A helical minibinder against a DUF2190 family protein

A phenylalanine on one of the target's strands marked this site, with glycine, threonine and valine side by side with it at the interface. The target was a DUF2190 family protein from a Bacteroidota bacterium, possibly a single domain, and the binder was a two-helix design of 64 residues. All structures and binding changes here were computed by a structure prediction model, and none was measured.

Target sequence: MAGVSNYEPYASNAEGLTQVLIDLKDTMAGKTVYAVAGFGALAFENVTQGAALYSRSSDGKVGLARAAGTLDEATVVGFAQTAKNTGEEVRVLTVGVLATSGLDAGDPFYLATGYGGITSTPPSTAGQYLVRVGEASTTANLIIQLEPPILLS

Starting binder: MEFTRKERKASIRGLKQWLAIVEETHRSFISAMKGKMSDAMLALISRSYEEAINAIKELIKELQ

Here is the predicted structure of the unmutated complex.
């Protein structure tokens, strides 16, 4: 009989919890712990995998966040787990490790001034928002830690 | 689990540290966004944090 990992606190994704345990075993020298949580929301525009998302105040639908926009647009509620089109439900990741690419390992990351992006070089222009969104554990993994926007003056 | 005793203890320490960070982030974010975001959206976000917190606690329990 095959031994099967039976981590059911998030019943829709038992494989996700198993991956957390594998990552712990593989990185036992104090490396990344991998748990993923989020919520579903309708997208009001196309979103790419790993895009930073905000919730539109008028209807609660999600779209691409940016630091060079309104307070709502700068208020990151999570990241798109997968790419979705307008009108589809996207899983918005709030806690855990976001799989992505092009990160500077060991650096904090912030909401970019462009739509849906993140950057290790925080915005510094008055009227934009400083929004820390996590820290890169590798070039491909962001440990999500969402902070409220801080208006730059 | 295929963890040695030392690996298990280190993993539990790391998970407890991460749990504390997630709990503080949850409190800080909800406090900062109260009155600035709809109660319905705040509840969805808060529930996702609670799910993560519970999952981390259960993993710690399984490793102990």
């Amino acid at each position: 009989m095959a031994g099967v990992s039976n981590y059911e606190p998030y019943a829709s994704n038992a494989e996700g919890l198993t991956q957390v345990l594998i990552d712990l075993k593989d990185t036992m020298a104090g490396k990344t712990v991998y748990a993923v949580a989020g919520f579903g929301a309708l997208a009001f525009e196309n979103v790419t995998q790993g895009a930073a998302l905000y919730s539109r105040s008028s209807d609660g639908k999600v779209g691409l966040a940016r630091a060079a926009g309104t307070l709502d647009e700068a208020t990151v509620v999570g990241f798109a787990q997968t790419a979705k089109n307008t009108g589809e439900e996207v899983r918005v990741l709030t806690v855990g490790v976001l799989a992505t690419s092009g990160l500077d390992a060991g650096d904090p990351f912030y909401l970019a001034t462009g739509y849906g992006g993140i950057t290790s070089t925080p915005p510094s222009t008055a009227g934009q928002y400083l929004v820390r969104v996590g820290e890169a554990s590798t070039t491909a993994n962001l440990i999500i830690q969402l902070e409220p926007p801080i208006l730059l003056s | 689990m295929e963890f040695t005793r030392k690996e298990r203890k280190a993993s539990i320490r790391g998970l407890k540290q991460w749990l504390a960070i997630v709990e503080e982030t949850h409190r800080s974010f909800i406090s900062a966004m109260k009155g600035k975001m709809s109660d319905a959206m705040l509840a969805l976000i808060s529930r996702s944090y609670e799910e993560a917190i519970n999952a981390i606690k259960e993993l710690i329990k399984e490793l102990q």

That phenylalanine, target F39, lay against M41, L44 and I45 of the binder's second helix. Further along, binder S48 hydrogen-bonded to target T94, while binder Y49 and A52 met target V95. From the first helix, binder V22 also reached V95, W18 rested on target Y34, A35 and G96, and A32 and M33 covered target P148. The starting design served as the first lead.

1. Binder substitutions M1I + M37A made predicted binding far worse. The terminal methionine had no stable partner, whereas isoleucine found target T18 and L21. Loop residue M37 had grazed target T75 and V77, which alanine no longer reached. The binder shifted and its W18 left target A35, so the new terminal contacts may have come at the expense of better seating elsewhere.

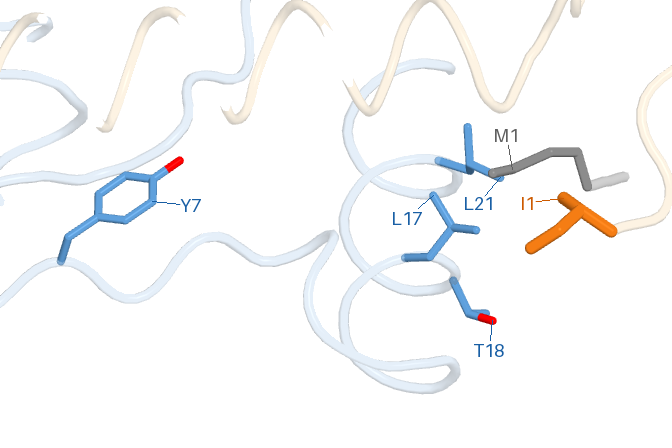
Binder substitution M1I, with the old side chain in gray, the new one in orange and target Y7, L17, T18 and L21 in blue. Dashes in these pictures mark polar contacts in a single prediction; some don't hold up in repeat predictions, and the text doesn't count them.

2. The binder bearing E7M + W18T was predicted to hold the target far less well than the current lead. It could not be placed reliably, leaving no new contacts to read. Binder E7 had no regular partner, but W18 had covered target Y34, A35 and G96. Trading that broad ring for a small threonine was the likelier cause.

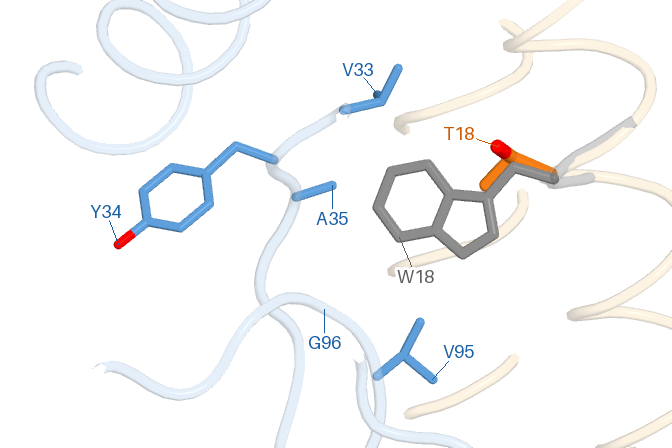
W18T laid onto the earlier design's pose, near target Y34, A35 and G96.

3. The E7F + F29I variant was expected to bind about as well as the current lead, which stayed in place. The new binder F7 touched target D23. At binder position 29, phenylalanine had skimmed target T75, V76, L146 and P148, and isoleucine settled against L146 and E147. The pose moved, bringing binder M33 to target V77 and binder Y49 to target T94, apparently exchanging one workable fit for another.

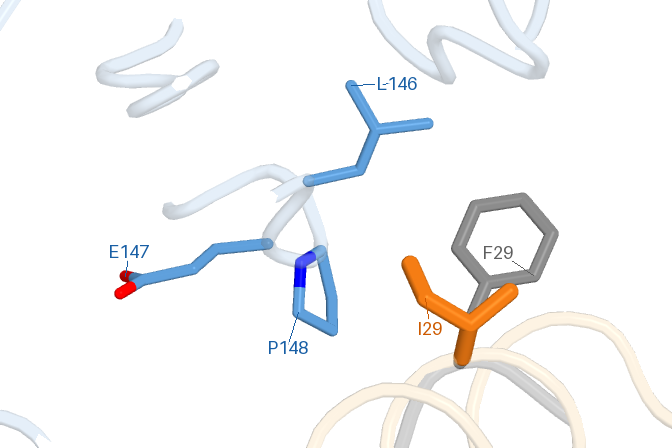
F29I beside target L146, E147 and P148, with the old binder laid onto the new pose.

4. For W18V + F29S, the computed verdict was much weaker binding. No dependable placement emerged. The binder's first helix had given up the ring lying on target Y34, A35 and G96, along with the one brushing the region around target P148. Valine kept the hydrophobic character at position 18 but little of the reach, although the serine could also have contributed.

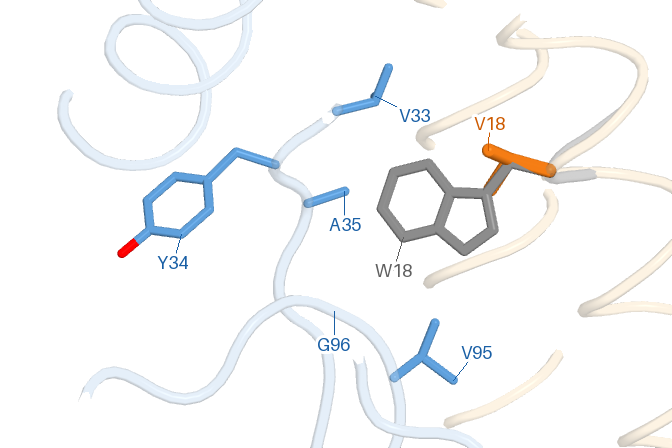
W18V laid onto the earlier design's pose, near target Y34, A35 and G96.

5. With T25R + A52I, the binder's predicted grip fell far below that of the current lead. Binder R25 lay against target Q145, which threonine had only grazed, and I52 added target V36 and A37 to the alanine's contact with V95. However, the binder shifted, and despite other gains its V22, M33 and M41 lost target V95, T75 and S55, respectively. The branched isoleucine may have been too bulky for so close an approach.

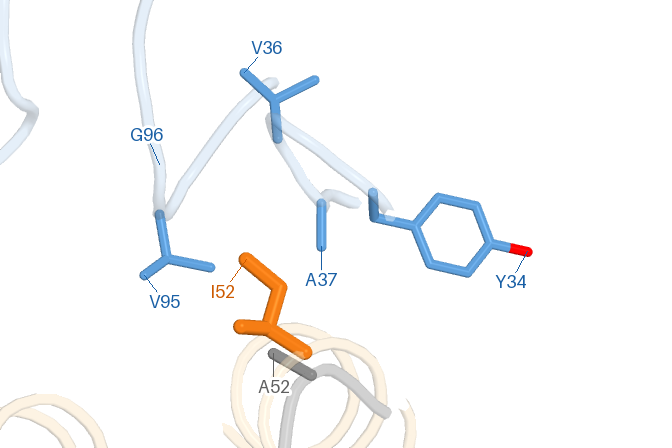
A52I among target V36, A37 and V95, with the old binder laid onto the new pose.

6. The W18D + A40R variant bound far worse in the model. Aspartate kept target Y34 and hydrogen-bonded to the backbone of target V33, but gave up the tryptophan's contacts with A35 and G96. Binder position 40 had no lasting partner before or after. The pose shifted and binder I45 came off target F39. A small charged group seemed a poor replacement for a large nonpolar surface.

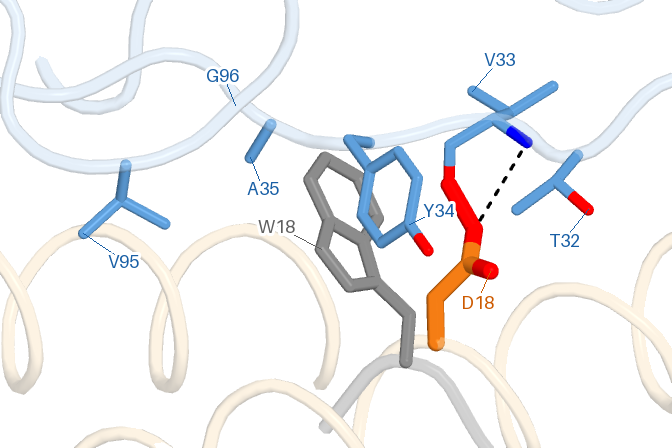
W18D near target V33, Y34, A35 and G96.

7. For I21Q + S28R, the prediction was improved binding, and this candidate became the current lead. Binder I21 had scarcely reached target Q145, whereas glutamine lay against it and made a hydrogen bond. Binder S28 had been unengaged, whereas arginine formed a salt bridge with target E147. Both suited this polar loop, and their contributions could not be separated. Binder T25 also hydrogen-bonded to Q145, binder L59 met target L24 and V33, and binder W18 now lay against target L17 and L21.

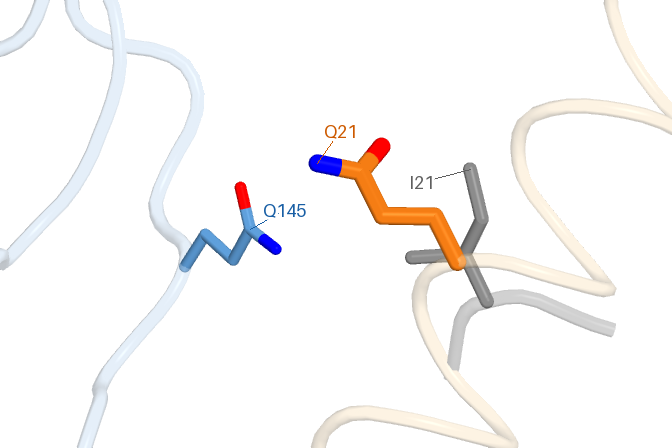
I21Q beside target Q145.

8. The binder carrying W18M + A55M was expected to hold on far more weakly than the current lead. Methionine at binder position 18 lost target L17 and L21 and only brushed A35. Binder M55 did lie against A35, where alanine had skimmed target V33 and Y34, but the pose shifted and binder F29 left target P148. A flexible chain probably could not fill the space of the flat tryptophan ring.

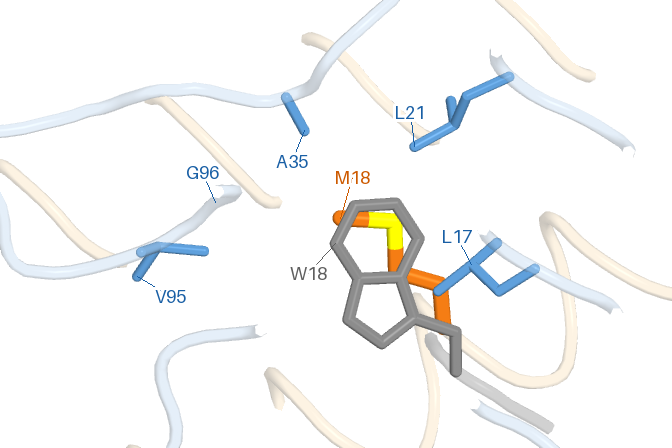
W18M near target L17, L21 and A35.

9. The W18Y + Q21I variant was predicted to bind about as well as the current lead, and was not adopted. Tyrosine kept target L17 and L21, added V95 and hydrogen-bonded to the backbone of G96, suggesting that another aromatic could serve here. Restoring binder I21 removed the hydrogen bond from that position to target Q145. Either that bond mattered little or the tyrosine made up for it.

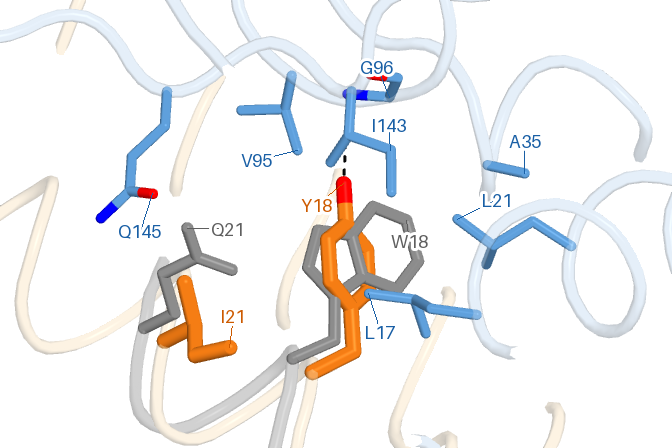
W18Y + Q21I with target L17, L21, V95, G96 and Q145.

10. The modelled verdict on T25Q + M41W was a large loss of binding. Tryptophan retained the methionine's contacts with target F39, S55 and G60, added V62 and V77, and hydrogen-bonded to the G60 backbone. Yet binder Q25 touched target Q145 without the threonine's hydrogen bond, binder Q21 lost Q145 altogether, and binder L59 left target L24. Either larger side chain could have disturbed these contacts.

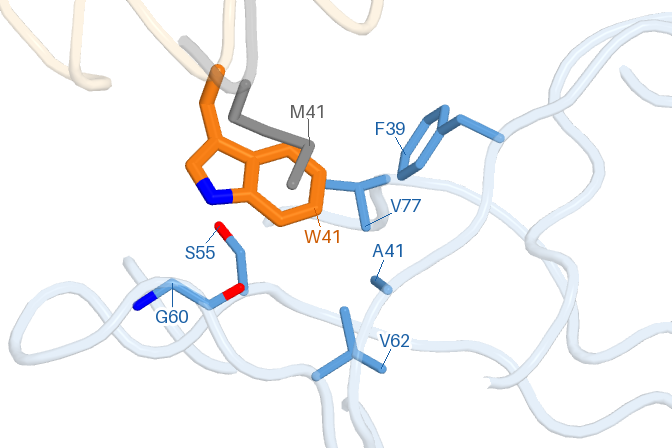
M41W among target F39, S55, G60, V62 and V77.

11. A binder with W18R + I45D was predicted to attach far less well than the current lead. The model could not settle on a placement. Both substitutions put charge where the binder had met hydrophobic side chains, target L17 and L21 at position 18 and target F39 and V77 at position 45. The cost of burying those charges was a plausible explanation.

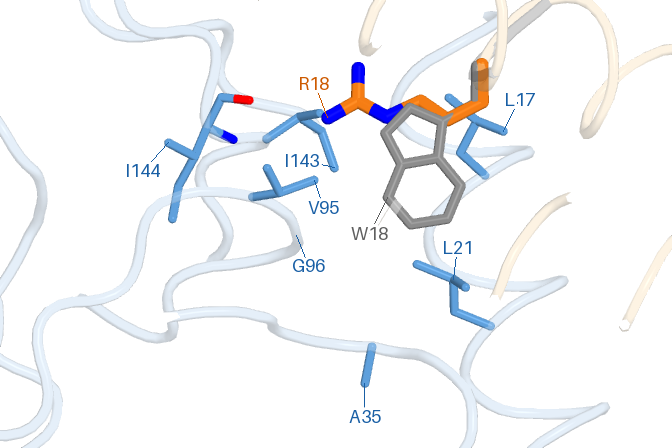
W18R laid onto the earlier design's pose, near target L17 and L21.

12. The V22W + A55R variant had much poorer computed binding. Tryptophan spread from the valine's partner, target V95, onto A35 and G96. Arginine replaced a glancing alanine contact with a hydrogen bond to the backbone of target V36. Although binder M33 and M41 gained contacts, T25 lost its bond to target Q145 and I45 lost target F39. The added bulk may have kept the helices from seating properly.

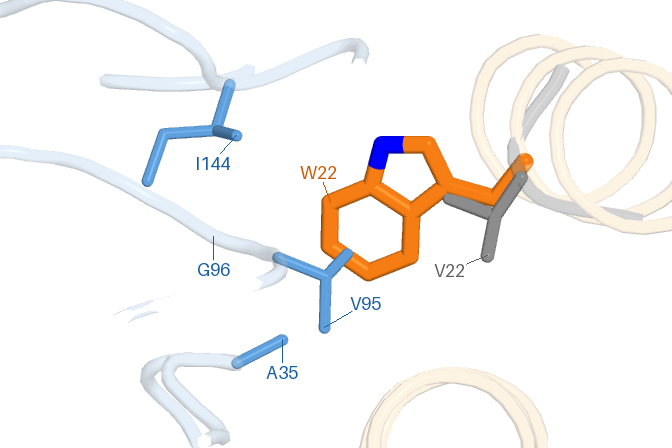
V22W against target A35, V95 and G96.

13. For R28Y + L59F, predicted binding held steady, and the current lead was kept. Tyrosine gave up the salt bridge but lay across target E147 and P148, so ring contact may have replaced the charge pair. Binder F59 kept target V33 but not L24. Elsewhere, binder M33 gained P148 while binder T25 lost its hydrogen bond to target Q145.

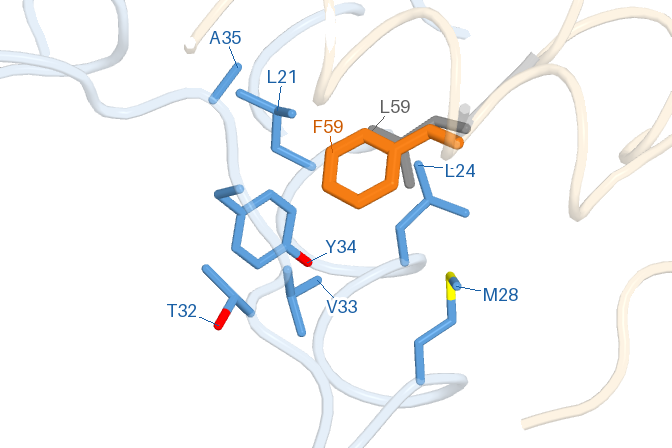
L59F near target L24 and V33.

14. The binder bearing K36Y + L59I was expected to stick far less well than the current lead. In the binder's loop, tyrosine rested on target L71, which lysine had only brushed. Isoleucine, however, lost target V33 and hardly reached L24, perhaps because it branches closer to the backbone than leucine. Binder Q21 and T25 also loosened from target Q145, an effect the local changes did not readily explain.

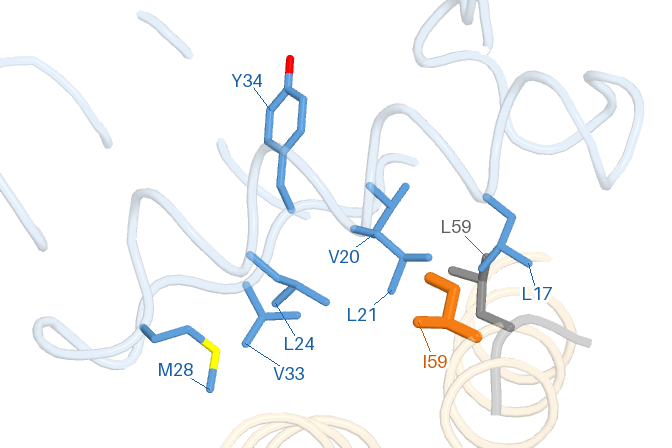
L59I near target L24 and V33.

15. The L44I + I45T variant bound worse in the prediction. Binder I44 still met target F39, but T45 only grazed that ring and lost target V77. Binder Q21 also dropped its hydrogen bond to target Q145, while binder M33 and K36 gained target P148 and L71. The smaller, more polar threonine probably left the hydrophobic patch poorly covered.

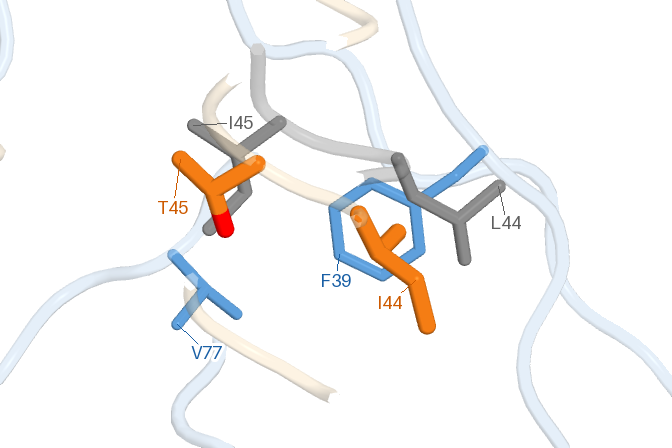
L44I + I45T beside target F39 and V77.

16. The predicted verdict for V22Y + L59Y was far weaker binding. Binder Y22 kept target V95 and reached A35, hydrogen-bonding to its backbone. Binder Y59 lost target L24 and V33 and merely skimmed L21. The whole binder took a different pose, consistent with a ring crowding position 22, though the hydroxyl at position 59 may also have been unwelcome among nonpolar neighbours.

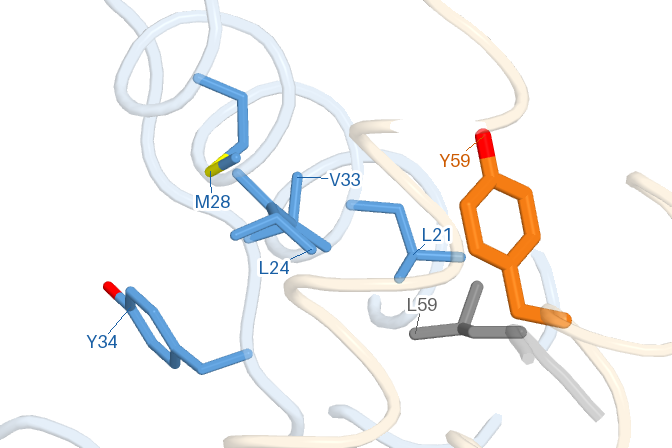
L59Y near target L21, L24 and V33.

17. With Q21E + V22M, the binder's modelled hold was weaker than that of the current lead. Glutamate, lacking glutamine's amide donor, lost the hydrogen bond to target Q145 and hardly touched it. Methionine retained target V95. Binder W18, F29 and M33 picked up contacts, but I45 left target F39. Either the added charge or the longer side chain could have been responsible.

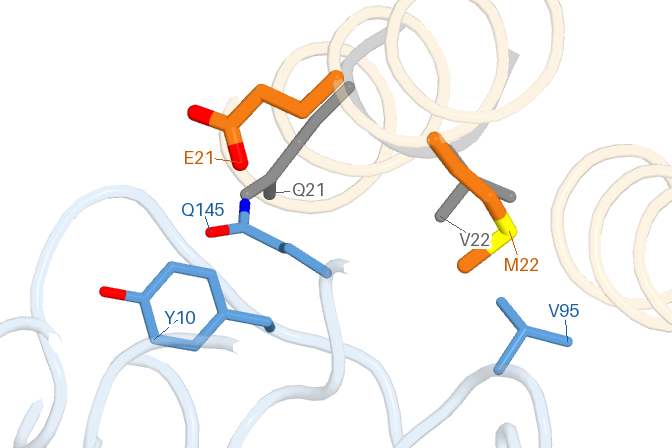
Q21E + V22M with target V95 and Q145.

18. The E7Q + S48V variant was predicted to bind better and became the current lead. Binder position 7 had no stable contact in either form, so the gain probably came from position 48. Serine had touched target G38 and hydrogen-bonded to T94. Valine gave up that bond but kept both neighbours and added target P9, A37 and F39, filling a largely nonpolar spot. As the pose shifted, binder M33, K36 and M41 gained target P148, L71 and V4. Binder F3 left target L24, I45 left F39, and T25 lost its bond to Q145.

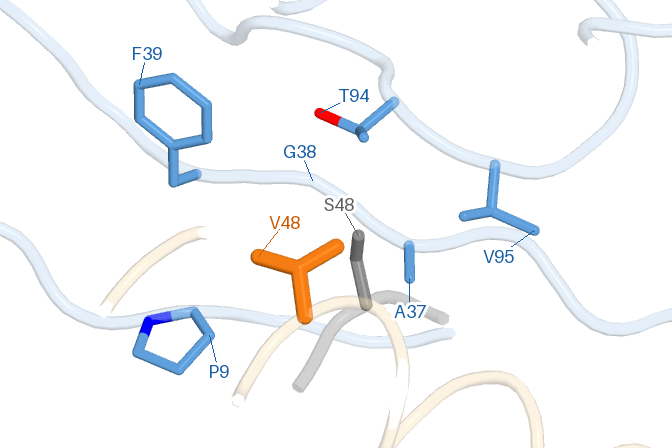
S48V among target P9, A37, G38, F39 and T94.

The best design overall was this last candidate, carrying E7Q + I21Q + S28R + S48V. It was predicted to bind better than the start, with a confidently modelled interface.

Final binder: MEFTRKQRKASIRGLKQWLAQVEETHRRFISAMKGKMSDAMLALISRVYEEAINAIKELIKELQ

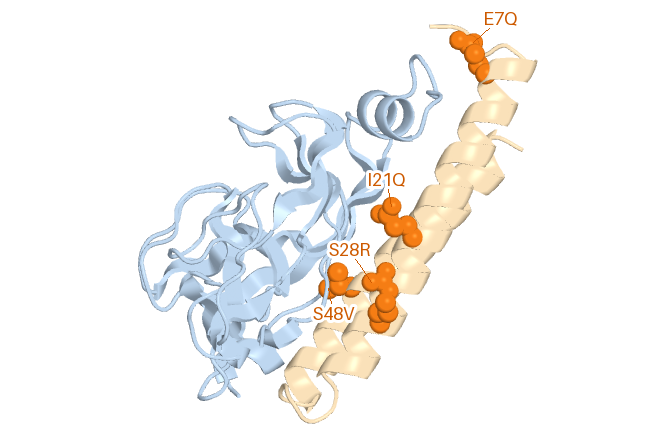
The final complex, with the target in pale blue, the binder in pale orange and the side chains that differ from the start as orange spheres.

Because substitutions came in pairs, the preferences at individual positions remained inferences. On the binder's second helix, the predictions favored hydrophobic cover for the target's strands: M41, L44 and V48 around target F39, I45 on V77, and Y49 and a small A52 against V95. Near the binder's end, leucine at 59 reached target V33, and phenylalanine was tolerated there.

On the first helix, they favored an aromatic, tryptophan or tyrosine, at binder position 18 and a compact valine at 22. Toward the target's polar loop, they favored glutamine at 21 for Q145 together with arginine at 28 for E147, although isoleucine and tyrosine, respectively, appeared in candidates that held level. Binder F29, A32 and M33 covered target P148 alongside.

The predictions argued against nonaromatic residues at binder position 18, polar or charged ones at 45, and extra bulk at 22, 41, 52 or 55. Larger side chains often made more local contacts while the binder lost others elsewhere, so the favored designs filled small gaps and kept the rest of the interface seated.